The target is a small ubiquitin-related modifier 2-like protein from Ipomoea, a member of the SUMO family, whose proteins are attached to other proteins to alter their behavior. Both the structures and the rankings below are computed: they reflect predicted interface quality, and no experiment backs them.

Target sequence: MSGDDRMIELFILFHQDGIRSKVRCRRDKMTKILLVAYCDKKQLEYGDIRFLYEGKRLPVKKTPNEMGMKDGDEIEAFMNVQGGGLLAI

Starting binder, 91 residues: NEEDEESEEDQKLLVLFIRELRERLEEAKNIKDKKERKKLVKKIVKETIKKFAKISPYVGRLAGEFLGVEEDDEEAYYALYEFWYDDYYDQ

Here is the predicted structure of the unmutated complex.
């Protein structure tokens, strides 16, 4: 169903704040840099975030095409448990 | 097959590359004309990749492939700028 465009439009939902960010990237390129750029935007450390697609860990070295992604698909981002910093009030 | 051995240093450099790219791209917000803004975005993307390729050829190649530098994919460059600086991409 994907079109012939080289770009795909995806959403990343960060479950801690419920905010969905729209992203556009090449459907034939792997997604790792997109995820690093997303963490930079959210001021999150890349290593602290788990990314899921369709309930499974997102394979960051595969492309959207290889994963069968379509326009409008959602990646879910979860913060791993962190002590100290989140509890400092 | 494991990212950790060689890529620990390269992963740190990748994070630094992305941060610097975002910081440099902030200048493009000052350009009202979209065509001129796209030209500045393209220039900054290529310069930043070139800078980091001197430090780590891995980061240079990975960023170049992701952004479509071989095809000179200006839409891919600008999509990253829009992701960081255009409210259209929030919510």
């Amino acid at each position: 169903m994907s079109g012939d465009d080289r770009m795909i439009e995806l959403f990343i939902l960060f479950h801690q704040d419920g905010i969905r960010s729209k992203v556009r990237c090449r459907r034939d390129k792997m997604t790792k840099i997109l995820l690093v750029a997303y963490c930079d935007k959210k001021q999150l450390e890349y290593g602290d975030i788990r990314f899921l697609y369709e309930g499974k860990r997102l394979p960051v070295k595969k492309t959207p095409n290889e994963m069968g992604m379509k326009d409008g698909d959602e990646i879910e981002a979860f913060m791993n448990v962190q002590g100290g910093g989140l509890l400092a009030i | 097959n494991e990212e950790d051995e060689e890529s620990e240093e390269d992963q740190k450099l990748l994070v630094l590359f992305i941060r610097e790219l975002r910081e440099r791209l902030e200048e493009a917000k000052n350009i009202k004309d979209k065509k001129e803004r796209k030209k500045l975005v393209k220039k900054i993307v290529k310069e930043t990749i070139k800078k980091f390729a001197k430090i780590s050829p891995y980061v240079g190649r990975l960023a170049g492939e992701f952004l479509g530098v071989e095809e000179d994919d200006e839409e891919a460059y600008y999509a990253l700028y829009e992701f960081w600086y255009d409210d259209y991409y929030d919510q």

The starting design lays helices 1, 3 and 4 and its C-terminal tail across one face of the target, made of a strand (S21 to R26) and a helix (K32 to K41). Binder residues L14, I18, L62, F66 and F83 supply the greasy contacts, centered on target I33, L34, V36 and A37. Around them, binder acids E71, D73, E75 and D90 pair with target R6, R24, R26, K29 and K41, while binder R22 pairs with target D40. This is the first baseline.

## Design 1: positions 19, 22 and 71

The changes are R to Q at position 19 and R to W at position 22, both in helix 1, and E to R at position 71, in a loop. This design is expected to reduce affinity severely, so the baseline stays. Before, R22 forms a salt bridge with target D40, R19 grazes D40, and E71 pairs with R26 and K29. Afterward the model finds no trustworthy placement, so new contacts can't be read. A likely reason is charge: W22 can't pair with D40, and R71 would face like charges.

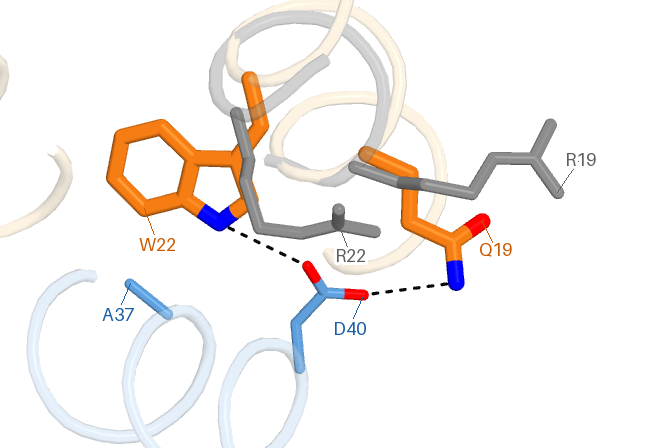
Close-up of R to W at position 22 and R to Q at position 19, old side chains gray and new ones orange, with target A37 and D40 in blue. These views use one predicted model apiece and draw its polar contacts as dashes; the text goes by what most predictions agree on, which may be fewer bonds.

## Design 2: positions 75 and 82

Two helix 4 residues change: E to D at position 75 and E to H at position 82. The design ranks level with the baseline, which is kept. E75 pairs with target R24; D75 pairs with R6 instead and touches M7, but sits near the like charge of D4. H82 loses a light touch on R24, and F83 comes away from A37. The acid at 75 probably holds its value by swapping one arginine for another.

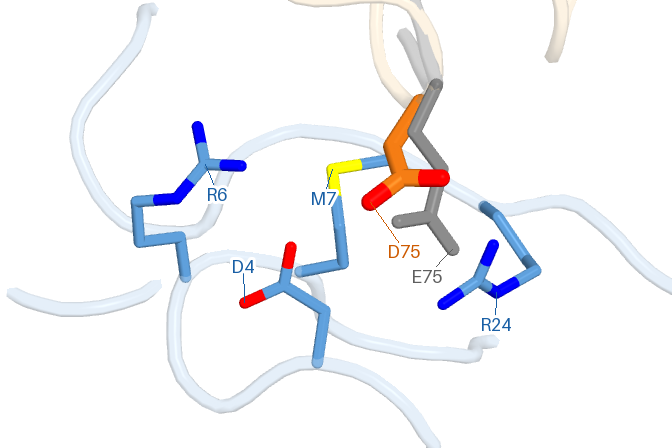
Close-up of E to D at position 75, with target D4, R6, M7 and R24.

## Design 3: positions 18, 30 and 66

Here I becomes V at position 18 and N becomes G at position 30, both in helix 1, and F becomes Y at position 66 in helix 3. No real shift in affinity is predicted, and the baseline carries on. V18 keeps target V36 and A37 but leaves D40. Y66 holds I33 and L34 while trading C25 for M30, and position 30 has no steady target contact either way. Both new side chains seem to preserve most of the nonpolar contact.

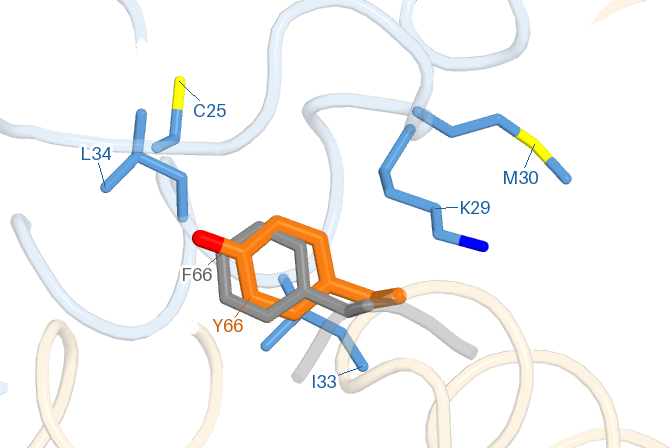
Close-up of F to Y at position 66, with target C25, K29, M30, I33 and L34.

## Design 4: positions 71, 84 and 89

The changes are E to D at position 71, in a loop, W to L at position 84, in helix 4, and Y to F at position 89, in the tail. Together they are predicted to bind far more weakly, and the baseline is unchanged. D71 still forms salt bridges, now with target R6 and R26. W84, however, had rested on A37 and K41 and hydrogen-bonded to the backbone of A37; L84 only grazes A37. F89 loses both its contact and its backbone pairing with K22. Leucine has no polar group to replace tryptophan's hydrogen bond, which may be part of the cost.

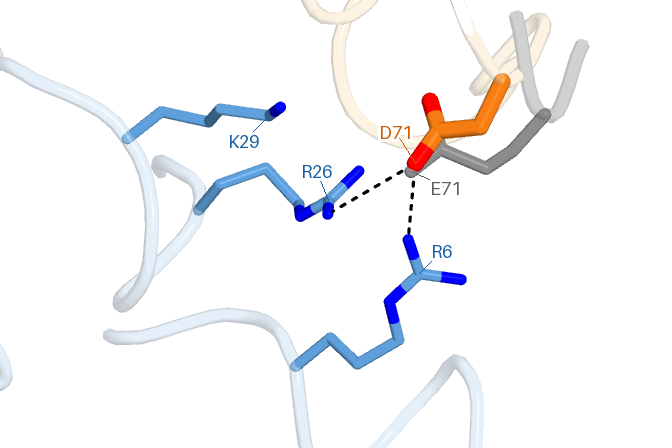
Close-up of E to D at position 71, with target R6, R26 and K29.

## Design 5: positions 62, 79 and 91

L becomes Y at position 62 in helix 3, A becomes W at position 79 in helix 4, and Q becomes Y at position 91, the last residue. The design ranks lower, leaving the baseline in place. L62 had sat against target M30 and I33; Y62 only brushes M30. W79 keeps R24 and adds C25, but Y91 loses the backbone pairing with R20. The extra aromatic surface at 79 apparently doesn't repay the losses elsewhere.

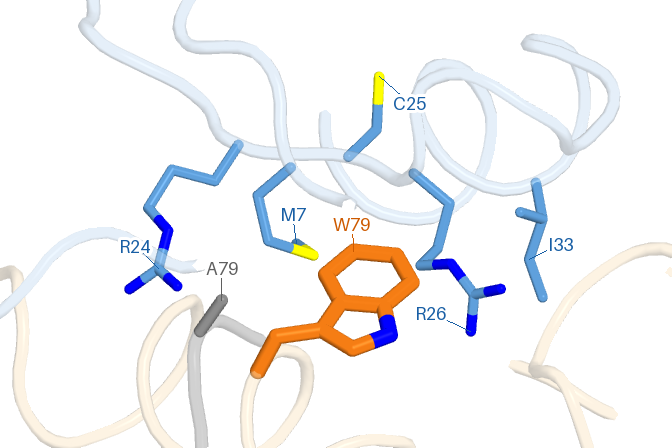
Close-up of A to W at position 79, with target M7, R24, C25, R26 and I33.

## Design 6: positions 3, 14 and 22

The set is E to M at position 3, in the N-terminal loop, with L to M at position 14 and R to Q at position 22, both in helix 1. It is expected to hurt binding badly, and the baseline holds. E3 lightly touches target V60 and K61, L14 sits on K32 and I33, and R22 pairs with D40. The changed design has no reliable pose to compare. Q22 is uncharged, so losing the salt bridge to D40 is a plausible contributor, though not an isolated one.

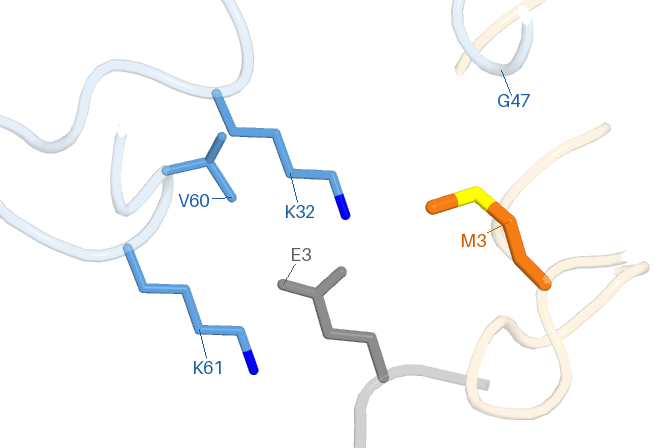
Close-up of E to M at position 3, laid onto the earlier design's pose, with target K32, G47, V60 and K61.

## Design 7: positions 3, 65 and 75

E to M at position 3 returns, joined by E to K at position 65, in helix 3, and E to A at position 75, in helix 4. Predicted affinity falls steeply, so the baseline remains. E65 lies near target K29 and E75 pairs with R24. Again the model reaches no dependable pose. All three changes remove an acid from a binder facing a basic surface, which probably weakens the attraction.

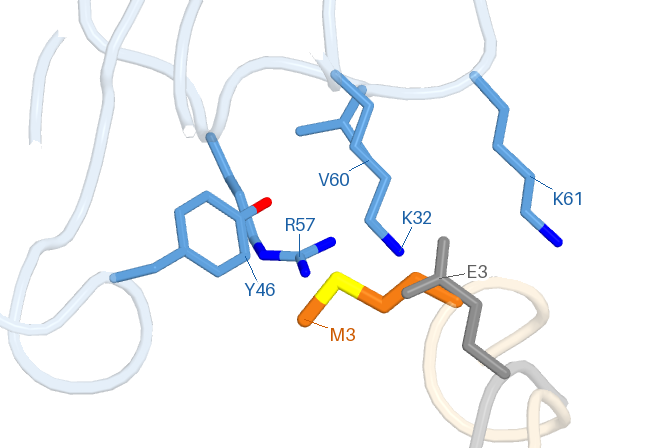
Close-up of E to M at position 3, laid onto the earlier design's pose, with target K32, Y46, R57, V60 and K61.

## Design 8: positions 65, 71 and 75

This design combines E to Q at position 65, E to D at position 71 and E to N at position 75. It ranks about even with the baseline, which is retained. Q65 still grazes target K29, and D71 pairs with R6 and R26 rather than R26 and K29. N75 gives up the salt bridge with R24 for faint touches on D4 and M7. L14 gains V36 and I18 gains I33, while L62 leaves M30. The added nonpolar contacts may offset the lost charge pair.

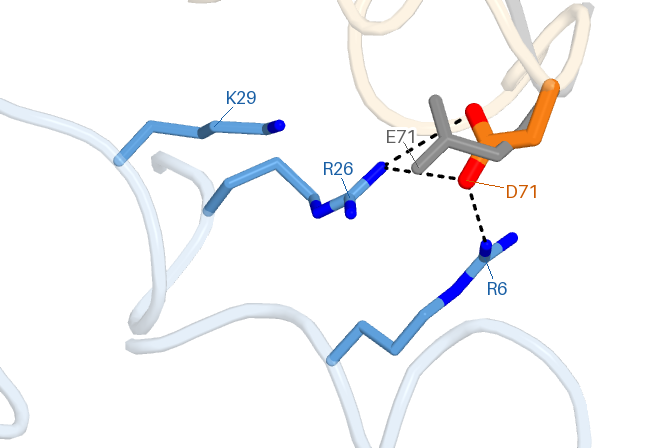
Close-up of E to D at position 71, with target R6, R26 and K29.

## Design 9: positions 22, 83 and 88

The changes are R to L at position 22, in helix 1, F to Y at position 83, in helix 4, and Y to F at position 88, in the tail. The design is predicted to bind much more weakly, and the baseline stands. R22 pairs with target D40, F83 is surrounded by V23, A37, Y38 and K41, and Y88 skims K22. No credible pose emerges afterward. L22 can't offer a charge to D40, and Y83 would bring a polar group into a largely greasy spot; either could contribute.

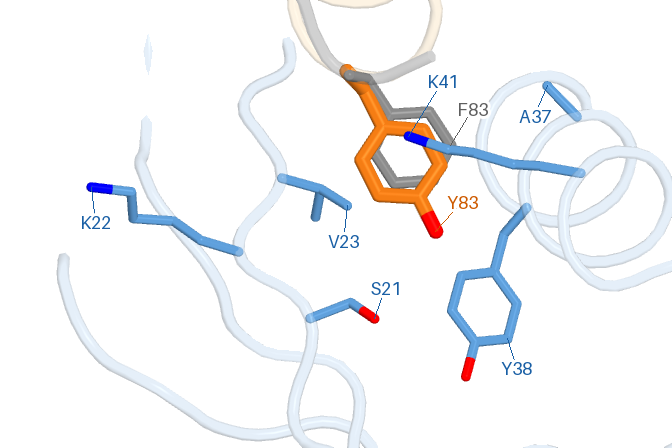
Close-up of F to Y at position 83, with target S21, K22, V23, A37, Y38 and K41.

## Design 10: positions 18 and 73

I becomes L at position 18, in helix 1, and D becomes N at position 73, in a loop. The pair is expected to reduce affinity, so the baseline is not replaced. L18 keeps target V36 and A37 and swaps D40 for I33. D73 had formed salt bridges with R6 and R26; N73 merely brushes both. The missing negative charge is the likelier cause, though the two changes are not separated.

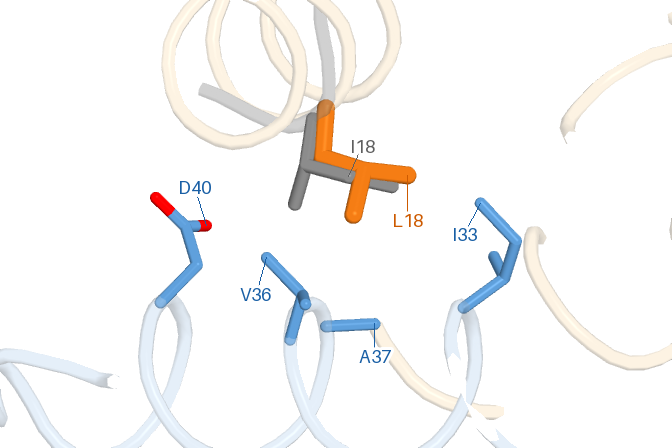
Close-up of I to L at position 18, with target I33, V36, A37 and D40.

## Design 11: positions 76, 80 and 89

In helix 4, A becomes I at position 76 and L becomes W at position 80; in the tail, Y becomes H at position 89. This design ranks lower, and the baseline persists. I76 settles on target R26, and W80 on L34 and A37. Yet H89 has no steady contact where Y89 had met K22, and W84 loses its hydrogen bond to the backbone of A37. The added bulk probably comes at the expense of neighboring contacts.

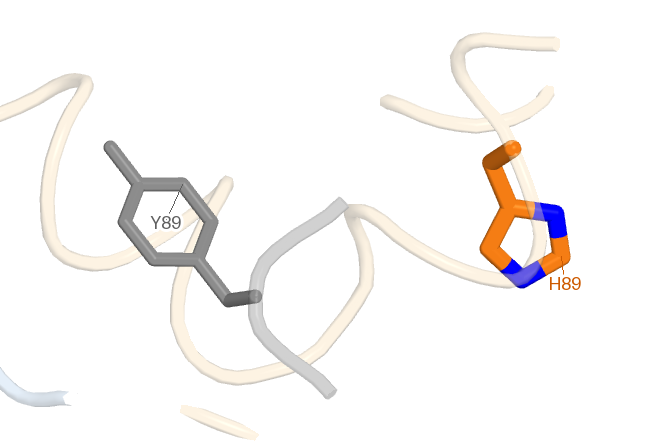
Close-up of Y to H at position 89, the old binder laid onto the new pose, with no target residue close enough to be drawn.

## Design 12: positions 18 and 65

The changes are I to V at position 18, in helix 1, and E to D at position 65, in helix 3. The design is expected to enhance affinity and becomes the new baseline, carrying both changes forward. V18 retains target V36, A37 and D40. D65 forms a salt bridge with K29, which E65 had only grazed. Q11 also gains Y46, while L62 loses M30. The new charge pair is a reasonable explanation, but V18 arrives with it.

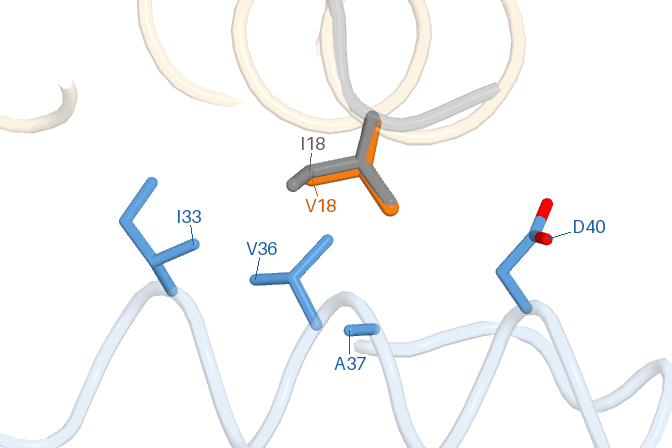
Close-up of I to V at position 18, with target I33, V36, A37 and D40.

## Design 13: positions 75 and 79

Working from the new baseline, E becomes D at position 75 and A becomes I at position 79, both in helix 4. Predicted affinity is essentially unchanged, and the baseline is kept. In this baseline E75 only skims target G3, D4 and M7; D75 skims M7 and R24. I79 trades R24 for M7 and C25, and L80 gains A37. Gains and losses seem to balance.

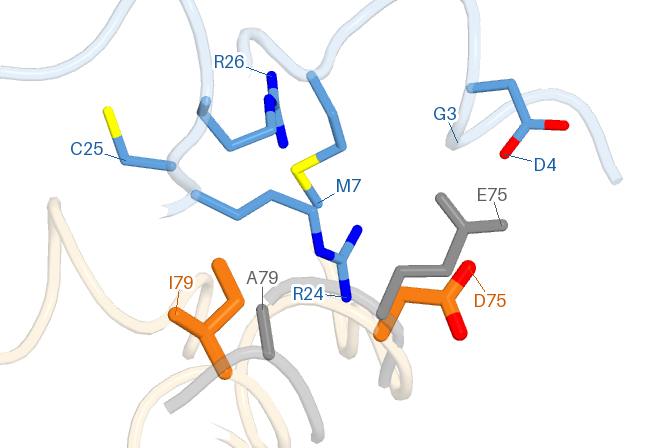
Close-up of E to D at position 75 and A to I at position 79, with target G3, D4, M7, R24, C25 and R26.

## Design 14: positions 11, 15 and 84

Helix 1 takes Q to E at position 11 and V to I at position 15; helix 4 takes W to Y at position 84. The result ranks alongside the baseline, which stays. E11 gains a salt bridge with target K32, but E6 loses its own with the same lysine. I15 now rests on V36 and Y46. Y84 keeps A37 and K41 and adds a hydrogen bond to D40. One charge pair apparently substitutes for another.

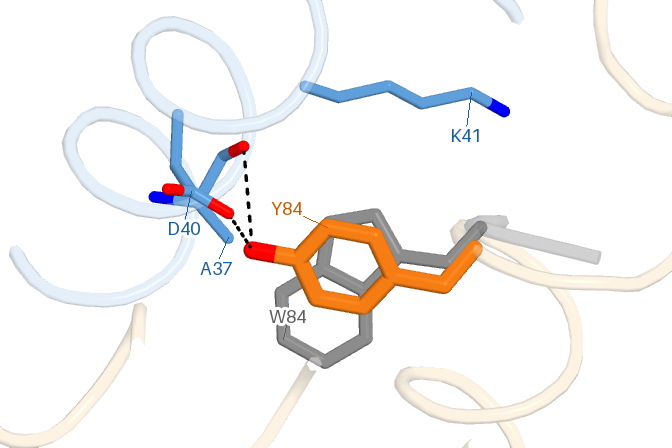
Close-up of W to Y at position 84, with target A37, D40 and K41.

## Design 15: positions 66, 75 and 79

The changes are F to A at position 66, in helix 3, with E to V at position 75 and A to P at position 79, in helix 4. They are predicted to bind more weakly, and the baseline doesn't move. A66 keeps target I33 but loses C25 and L34. V75 touches M7 and R26, and P79 exchanges R24 for M7. Salt bridges from D65 to K29 and from D90 to K41 also vanish. Alanine's small side chain probably leaves the greasy patch poorly covered.

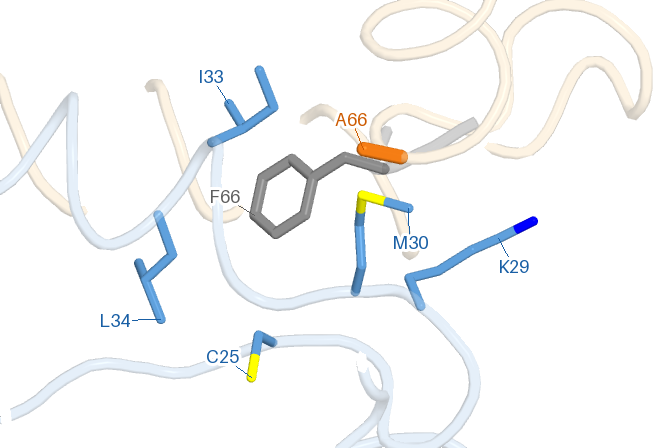
Close-up of F to A at position 66, with target C25, K29, M30, I33 and L34.

## Design 16: positions 66, 67 and 90

F becomes Y at position 66 and L becomes F at position 67, both in helix 3, and D becomes N at position 90, in the tail. The design ranks higher and is the new baseline, with all three changes carried forward. Y66 preserves target C25, I33 and L34. F67, like L67, has no steady target contact. N90 replaces a salt bridge to K41 with a hydrogen bond, E5 gains a salt bridge with K61, and L80 gains A37 as F83 leaves it. The E5 pair may help, but the contacts don't fully explain the improvement.

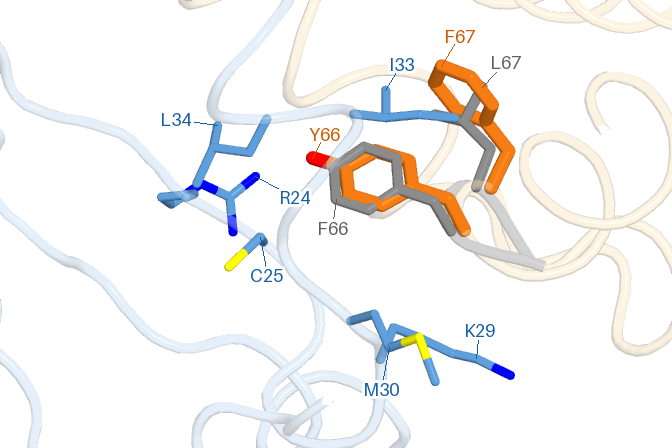
Close-up of F to Y at position 66 and L to F at position 67, with target R24, C25, K29, M30, I33 and L34.

## Design 17: positions 23, 82 and 84

The changes are E to D at position 23, in helix 1, and E to Q at position 82 and W to Y at position 84, in helix 4. No meaningful difference in affinity is expected, so the baseline remains. Position 23 has no steady target contact before or after. Q82 hydrogen-bonds to target R24 where E82 formed a salt bridge. Y84 loses the hydrogen bond to the backbone of A37 but gains one to D40. R19 now pairs with D40, while E5 loses K61. These polar exchanges seem to cancel out.

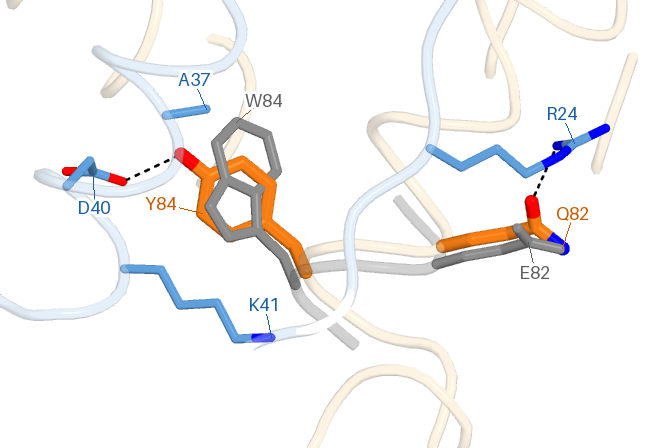
Close-up of W to Y at position 84 and E to Q at position 82, with target R24, A37, D40 and K41.

## The best design and what this target wants

Design 16 finishes as the overall best and is predicted to bind far more tightly than the start. It carries V18, D65, Y66, F67 and N90.

Final binder: NEEDEESEEDQKLLVLFVRELRERLEEAKNIKDKKERKKLVKKIVKETIKKFAKISPYVGRLAGDYFGVEEDDEEAYYALYEFWYDDYYNQ

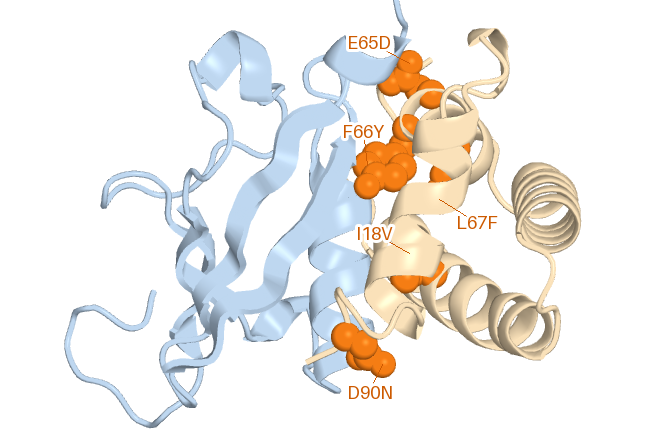
The whole final complex, target pale blue and binder pale orange, with the side chains that differ from the start as orange spheres.

The predictions favor a greasy center edged with acids. Against target C25, I33 and L34, position 66 wants an aromatic: F and Y both serve, while A appears in a weaker design. Position 18 suits a branched side chain, I or V, over V36 and A37; L appears only in a weaker design, alongside the loss of D73. L is the safer choice at 62 and F at 83, though their alternatives were never tested alone. At 84, W and Y both hold against A37 and K41, whereas L belongs to a much weaker design.

Around that center, the target's basic residues favor acids at 71 and 73. At 71, D stands in for E without evident loss. Position 65 can pair with K29 as D, and Q is tolerated. Positions 75 and 82 are more forgiving, since uncharged replacements there can rank level. Target D40 calls for the opposite charge: R22 is best kept, as W, Q and L all occur in designs without a reliable pose, though always beside other changes.

What to avoid, with the same caution about combined changes, is basic side chains facing R26 and K29, M in place of E3, and replacing Y89 beside K22. Extra bulk in helix 4 is no sure gain either: new contacts there can coincide with losses elsewhere.